The target is the Peptidase M48 domain-containing protein from Cyanophyceae, and the binder is a two-helix minibinder of 63 residues.

Target sequence: MINSRSSDTYIRGFEYLQMVRGFALESRMVDVMENLRDSTIICNWIGQNIDSVNAQLSTYLQACHECFYPEERRNIQIFGVPLAQSLGIDGMCNIWMAPITILIDVGRMAPEDWLGLVAHEYAHAHVASVGHNQEFANVLFHLCLGLGFPLPIWETETMEKNLRSWPYCRSMTDPLAFWRGEIVID
Starting binder sequence: DEEDEELMDTLMEALKIVREMRDEVMRRWDEGSREKLKELSKIEAELELDILTLYAYMEEQEE

Modelled complex:
Amino acid sequence: MINSRSSDTYIRGFEYLQMVRGFALESRMVDVMENLRDSTIICNWIGQNIDSVNAQLSTYLQACHECFYPEERRNIQIFGVPLAQSLGIDGMCNIWMAPITILIDVGRMAPEDWLGLVAHEYAHAHVASVGHNQEFANVLFHLCLGLGFPLPIWETETMEKNLRSWPYCRSMTDPLAFWRGEIVID
Amino acid sequence: DEEDEELMDTLMEALKIVREMRDEVMRRWDEGSREKLKELSKIEAELELDILTLYAYMEEQEE
Repeated sequence: MINSRSSDTYIRGFEYLQMVRGFALESRMVDVMENLRDSTIICNWIGQNIDSVNAQLSTYLQACHECFYPEERRNIQIFGVPLAQSLGIDGMCNIWMAPITILIDVGRMAPEDWLGLVAHEYAHAHVASVGHNQEFANVLFHLCLGLGFPLPIWETETMEKNLRSWPYCRSMTDPLAFWRGEIVID
Repeated sequence: DEEDEELMDTLMEALKIVREMRDEVMRRWDEGSREKLKELSKIEAELELDILTLYAYMEEQEE
């Protein structure tokens, strides 16, 4: 029999994942059944720790906001979530919600690279577009200057590809290690 | 054991059906589809929780 404390933590993690799935562009982007063997560990870890993760992401969101005048800022919310491994995405921006919603799989990059992931999705939120066009480029350039990132690699014929790939960070070999609690965070 | 495995199979089949119903609602969008999706999503979540709970129980029994 699972003790009441473990059961409460597990349910909180599961309910969090169901809530965030409602914010995704497609329900299959958040799929608890993809990792059935690890589901108990992941749900418990999320139930215990997700508030801390989301607090850090909110700090990064605010840093992106501070690069712009208040009247330019859109109403945006942000959540950490394990995204389906089969889709191979690090984050997403749902511009069709109010507030606009950013989802970040923080397990895909080392913690020092999380700000770059947030900045990428923030640029989509700021433009209110999923494309990697000139408007996106202008916003991302501004964010890079304000946040202290190197400017994106730019070539006229490959601009969209280069912007889509930004930030150019090393991907974690096992993104679920973070969500299982195997990655130490200071 | 065999009764737990039969229950798991039943729940997985039910989940498959609910997901197919959701896909049909998305494909044939009409008045009332938003409410239907809300109801189907709730049922989907309940089935997923039952499956995850049963899976954890079955894993503990194998030790």

Structures and binding outcomes alike are computed here, not measured: they are plausible predictions that no experiment has checked.

## E44D

What happens when E44, on the binder's helix 2, becomes aspartate? The replacement keeps the negative charge but shortens the side chain by one carbon.

Result: predicted binding is weaker, and the starting design remains the running best. In that design, the binder's E44 forms a salt bridge with the target's R21. With D44, the model no longer settles on a reliable placement of the binder, so there are no new contacts to compare. A likely reason is reach: aspartate carries the same charge as glutamate but holds it closer to the backbone, which may leave it short of R21.

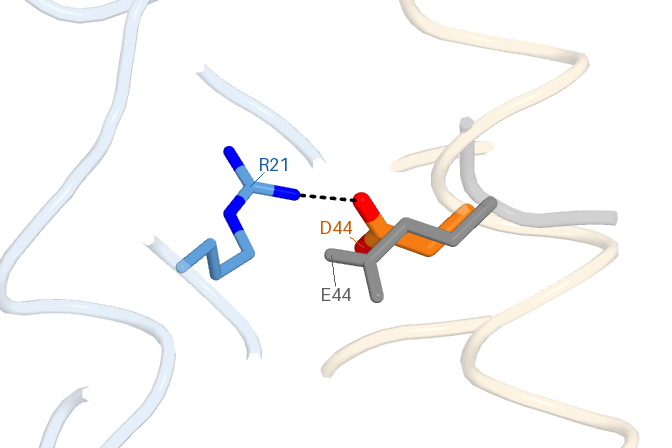
Close-up of E44D beside the target's R21, with the old side chain in gray, the new one in orange and the target in blue. Only one of the repeated predictions is pictured each time, with dashes for its possible hydrogen bonds; the text counts only contacts that most of the models share.

## E44I and L52S

Can the same position do without a charge, if another helix 2 residue changes too? This variant makes E44 an isoleucine and L52 a serine, so one site turns from charged to greasy and the other from greasy to polar.

Result: weaker predicted binding again, and neither replacement is kept. In the running best, the binder's E44 pairs with the target's R21, while L52 lies against the target's F14 and M33. The variant has no dependable modelled pose. Isoleucine cannot form a salt bridge, and serine is small and polar where leucine offered a greasy surface, so either change could plausibly do harm. Because they arrive together, the trial cannot say which matters more.

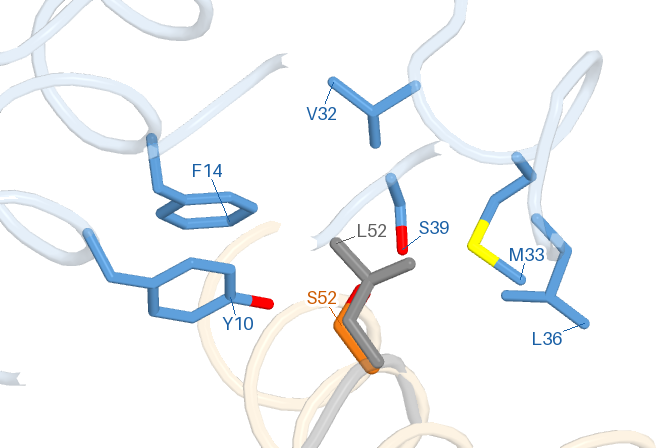
Close-up of L52S, laid onto the earlier design's pose, near the target's Y10, F14, V32, M33, L36 and S39.

## Y55F

Does the hydroxyl group of Y55, towards the end of helix 2, earn its place? Phenylalanine keeps the aromatic ring and drops only that group.

Result: predicted binding is about the same, so the running best stays as it was. The contacts agree with this. Y55 rests on the target's L36 and R37, and F55 rests on the same two residues. The ring probably supplies most of what this position offers, with the hydroxyl adding little.

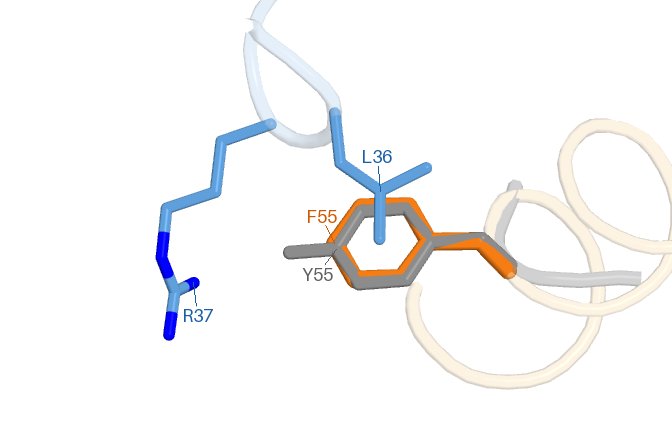
Close-up of Y55F against the target's L36 and R37.

## M12F, L15M and E48A

How does the binder respond to three replacements at once? On helix 1, M12 becomes phenylalanine and L15 becomes methionine; on helix 2, E48 becomes alanine.

Result: predicted binding is weaker, and none of the three is carried forward. Before the change, the binder's M12 makes only slight contact with the target's M33, and L15 sits firmly against that same residue. E48 is much busier: it touches the target's F14, V32 and M33, hydrogen-bonds to Q18 and forms a salt bridge with R21, though it also lies near the like-charged D31. The variant gives no trustworthy pose. Alanine can make neither the salt bridge nor the hydrogen bond of E48, which may well contribute, but the trial does not separate it from the other two.

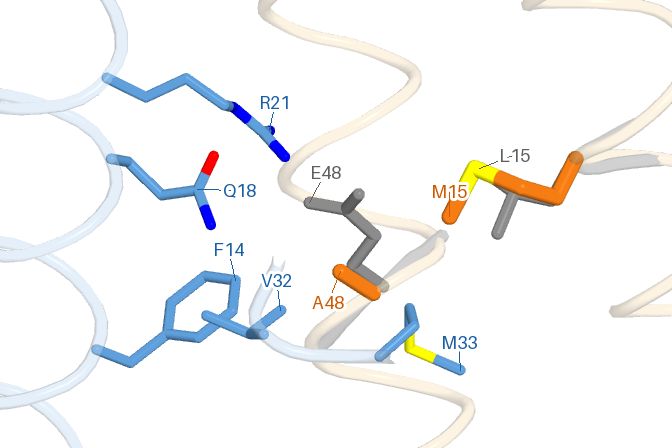
Close-up of E48A and L15M, laid onto the earlier design's pose, near the target's F14, Q18, R21, V32 and M33.

## R22Q and Y55F

What if Y55F returns, this time with a change on helix 1? Here R22 becomes glutamine, which is polar but uncharged.

Result: stronger predicted binding. Both replacements are kept, and this variant is the new running best. The binder's R22 only grazes the target's S27, whereas Q22 hydrogen-bonds to the target's R28. Nearby, the binder's R19 now rests against R28 and hydrogen-bonds to it through its backbone, despite the two like charges. F55 stays on L36 and R37, as Y55 did. Since Y55F alone, tried on the same starting design, changes little, the gain points mainly to R22Q. Glutamine can bond to R28 without adding another positive charge beside it, which is a reasonable explanation.

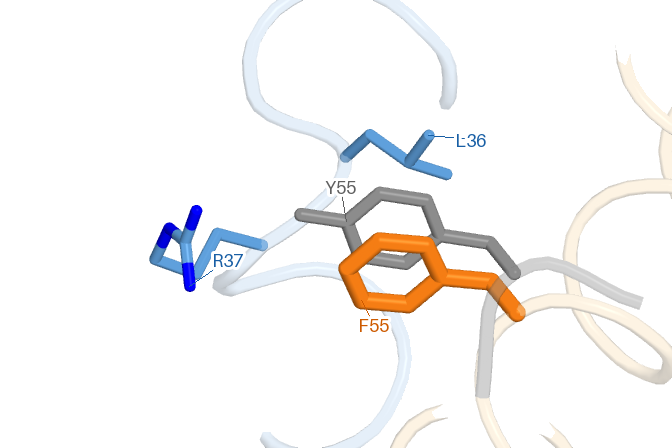
Close-up of Y55F against the target's L36 and R37.

## L15H

Would a histidine serve at position 15, on helix 1, in place of a purely greasy leucine?

Result: predicted binding is far stronger, and H15 joins the running best. Surprisingly, its own contact hardly differs, because L15 and H15 both lie against the target's M33. The visible changes are elsewhere on the binder: I51 now reaches the target's L36, E59 forms a salt bridge with R37, and L52 loses its contact with M33. The new contacts may help, but they do not explain why histidine in particular should bring so large a gain.

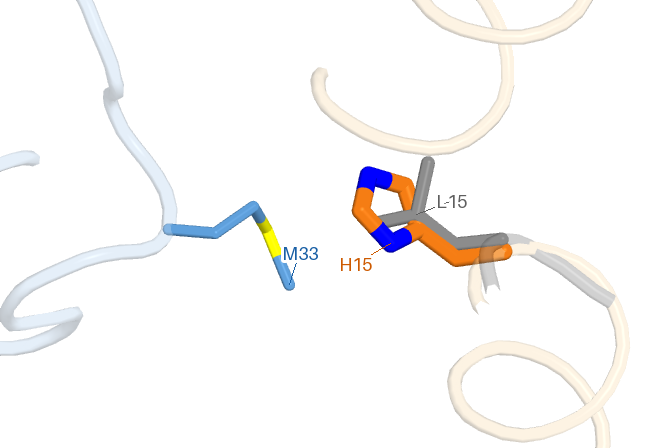
Close-up of L15H against the target's M33.

## I51M

Position 51 is on helix 2. Does a longer, more flexible methionine do better there than isoleucine?

Result: weaker predicted binding, so I51 stays in the running best. There, the binder's I51 touches the target's M33 and L36; M51 keeps M33 but loses L36. The binder's M8 takes up contact with L36 instead. Other contacts disappear: M12 with M33, A45 with Q18, and the salt bridge between E59 and R37. A more flexible side chain may hold its place less firmly here, though the losses elsewhere could matter just as much.

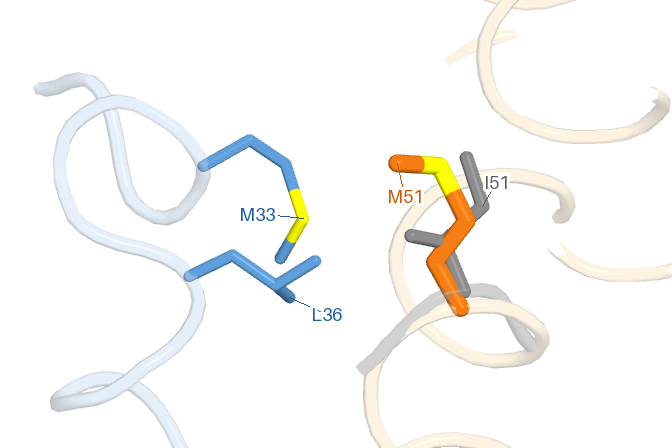
Close-up of I51M near the target's M33 and L36.

## M26K and I51M

Can a new charge on helix 1 change the picture for methionine at 51? This variant combines I51M with M26K.

Result: predicted binding is still weaker than that of the running best, and both replacements are dropped. The binder's M26 has no steady contact with the target, while K26 forms a salt bridge with the target's E26. M51 again touches M33 but not L36, and M8 again meets L36. The binder also loses contacts between M12 and M33, E48 and V32, and L49 and Y10. The added salt bridge evidently does not make up the difference, perhaps because a charge pair on an exposed surface often gains little.

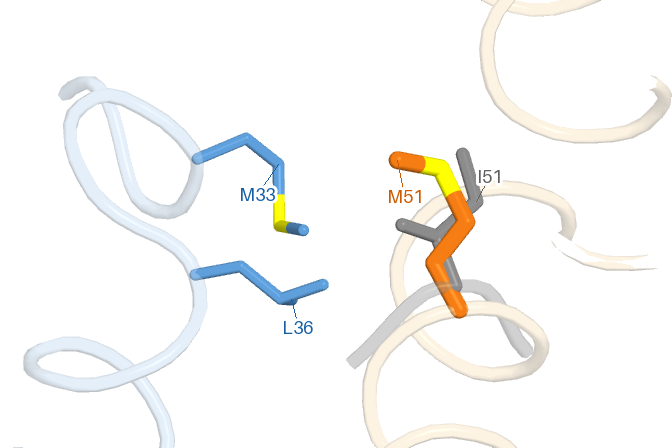
Close-up of I51M near the target's M33 and L36.

## S41E, I51M and A56V

How does M51 fare in different company? Here S41 becomes glutamate and A56 becomes valine, both on helix 2 along with I51M.

Result: stronger predicted binding, and all three replacements enter the running best. S41 has no steady contact, but E41 hydrogen-bonds to the target's S27. M51 now touches both M33 and L36, as I51 did. Position 56 shifts from the target's T40, met by alanine, to Y10, met by the larger valine, and the binder's T53 also reaches Y10. M8 gains contact with L36, while M12 and H15 lose M33 and E48 loses V32. Valine's extra greasy surface suits an aromatic neighbor, but no variant isolates S41E or A56V, so the gain belongs to the set.

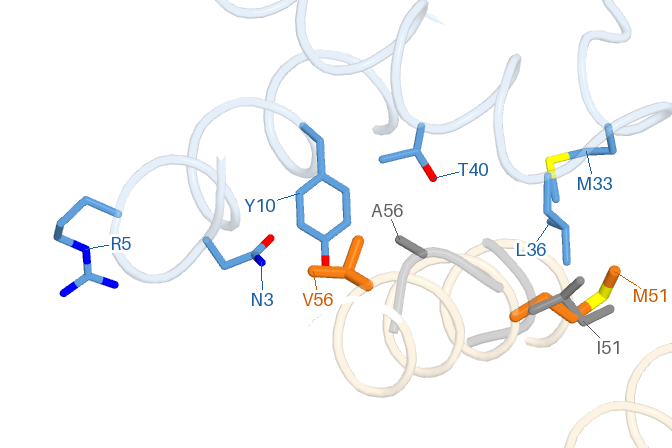
Close-up of I51M and A56V near the target's N3, R5, Y10, M33, L36 and T40.

## M26K, K42E and E46A

Do charge changes at three quieter positions matter? M26 on helix 1 becomes lysine, while on helix 2 K42 becomes glutamate and E46 becomes alanine.

Result: about the same predicted binding, so the running best is unchanged. None of the three original residues has a steady contact with the target, and neither E42 nor A46 gains one. K26 forms a salt bridge with the target's E26 but also lies near the positively charged R28, and the backbone hydrogen bond from the binder's R19 to R28 is lost. Attraction and repulsion may roughly cancel around K26.

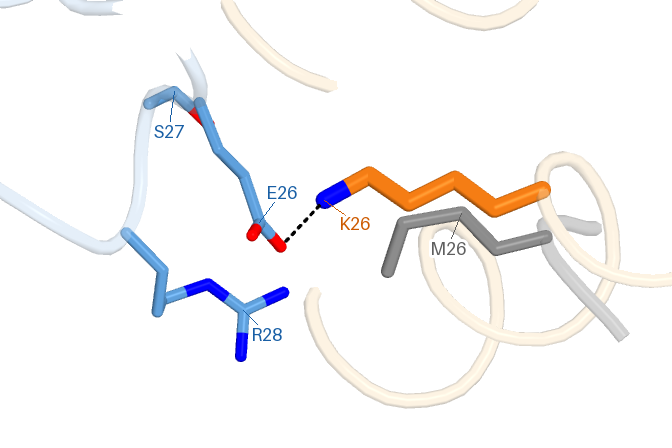
Close-up of M26K near the target's E26, S27 and R28.

## E48R

What does reversing the charge at position 48, on helix 2, do?

Result: predicted binding is far weaker, and E48 stays. In the running best it touches the target's F14 and M33 and forms a salt bridge with R21, even with the like-charged D31 close by. R48 keeps F14 and hydrogen-bonds to Q18, but it now faces R21 with the same charge. Elsewhere, the binder's L52 gains Y10, M51 loses M33, and R19 loses its backbone hydrogen bond to R28. Replacing attraction to R21 with repulsion is the likeliest cause.

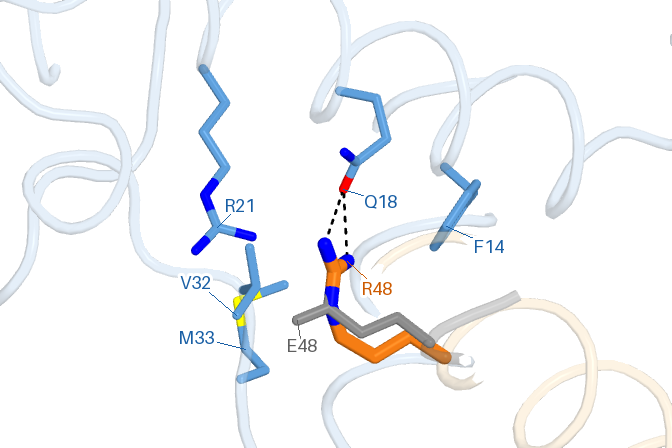
Close-up of E48R near the target's F14, Q18, R21, V32 and M33.

## V56K and E59A

Could the far end of helix 2 take a lysine at 56 and an alanine at 59?

Result: far weaker predicted binding, with neither replacement kept. The binder's V56 rests on the target's Y10; K56 touches Y10 and also T40, so contact there is not lost. A59, however, has no steady contact, and the salt bridge from E59 to R37 is gone. The binder's E41 loses its hydrogen bond to S27 and M51 loses L36. T53 trades its packing against Y10 for a hydrogen bond, and H15 regains M33. Leaving R37 without its charged partner is a plausible cause, but the lysine may share the blame.

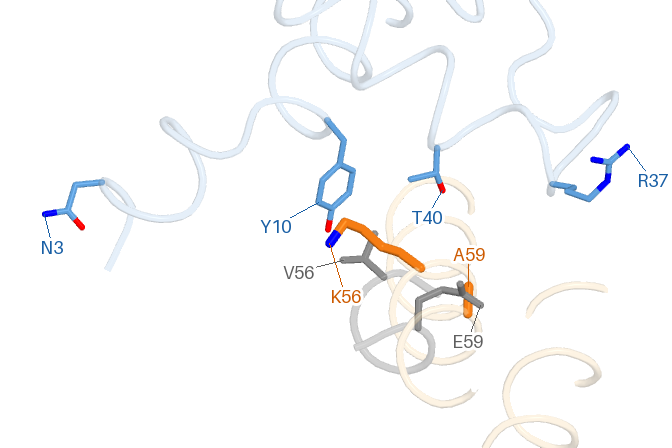
Close-up of V56K and E59A near the target's N3, Y10, R37 and T40.

## M12K

Is M12, on helix 1, free to become a charged lysine?

Result: predicted binding is about the same, and M12 is retained. In the running best it has no steady contact with the target, and K12 makes only a glancing one with L36. With so little at stake on either side, a small effect is unsurprising.

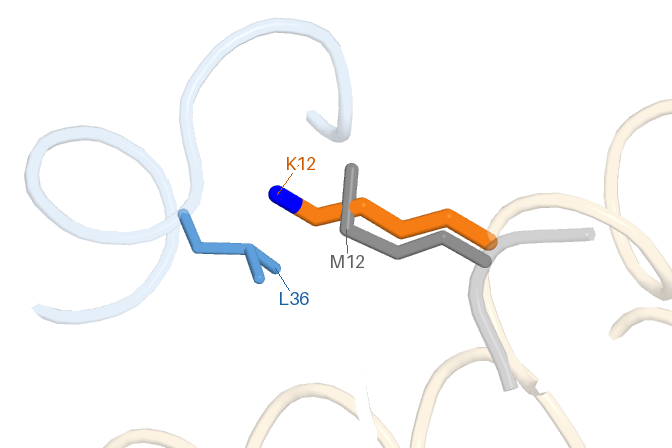
Close-up of M12K near the target's L36.

## E62A

Does the negative charge of E62, in the loose tail after helix 2, contribute anything?

Result: about the same predicted binding, so E62 remains. Neither glutamate nor alanine has a steady contact with the target here, which fits the lack of change.

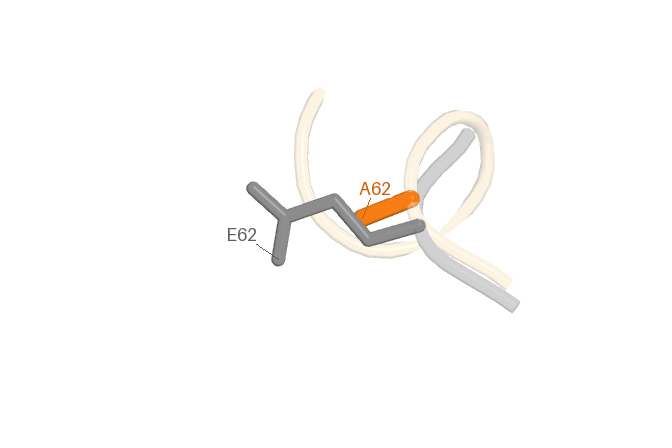
Close-up of E62A, with no target residue close enough to be drawn.

## R19E, D23V and L52N

What if two charged residues on helix 1 and a greasy one on helix 2 all change character? R19 becomes glutamate, D23 becomes valine and L52 becomes asparagine.

Result: predicted binding is far weaker, and the running best stands. In it, the binder's R19 forms a salt bridge with the target's D31 and lies against R28, D23 forms a salt bridge with R28, and L52 touches F14, M33 and S39. The variant yields no reliable pose. E19 would bring a negative charge towards D31, V23 cannot pair with R28, and N52 is polar where leucine is greasy. Any of these could hurt, and the trial does not divide the blame.

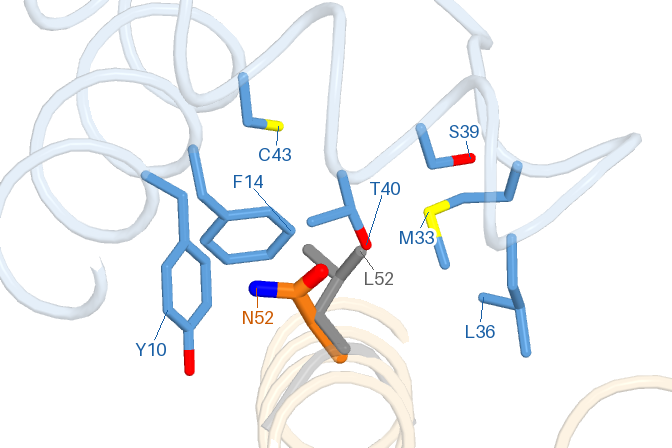
Close-up of L52N, laid onto the earlier design's pose, near the target's Y10, F14, M33, L36, S39, T40 and C43.

## The best design overall

The overall best is the variant that added S41E, I51M and A56V to R22Q, Y55F and L15H. Its predicted binding is far stronger than the starting design's, and its modelled pose is confident.

Best binder sequence: DEEDEELMDTLMEAHKIVREMQDEVMRRWDEGSREKLKELEKIEAELELDMLTLFVYMEEQEE

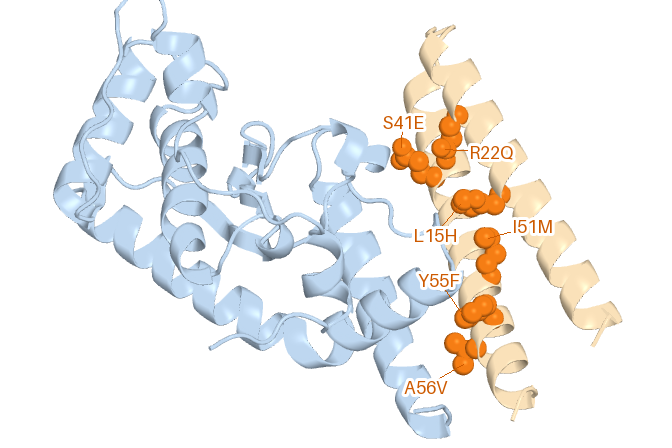
The whole complex, with the target in pale blue, the binder in pale orange and the side chains that differ from the start shown as orange spheres.

## What this target wants from a binder

The predictions favor a binder that answers the target's positive charges with negative ones. Positions 44 and 48 both face the target's R21 and favor glutamate: shortening E44 or reversing E48 weakens predicted binding. D23 and E59 pair with R28 and R37, though each was changed only alongside other residues. Near R28, uncharged Q22 looks better than arginine. R19 is the useful positive charge, since it meets D31, but it too was never tested alone.

Between these charges, the target's Y10, F14, M33 and L36 favor greasy or aromatic side chains. Leucine at 52 looks valuable, as both variants with a polar residue there fail, though always with other changes. Position 55 needs an aromatic ring, not a hydroxyl. Methionine at 51 depends on its surroundings: it is weaker alone but part of a stronger set with E41 and V56. Histidine at 15 is strongly favored for reasons the contacts leave open.

What to avoid, then, is positive charge facing R21, a shortened acid at 44 and, more tentatively, polar residues at 52. Changes at 12 and 62 matter little in the improved design, and a lysine at 26 shows no clear benefit despite its salt bridge.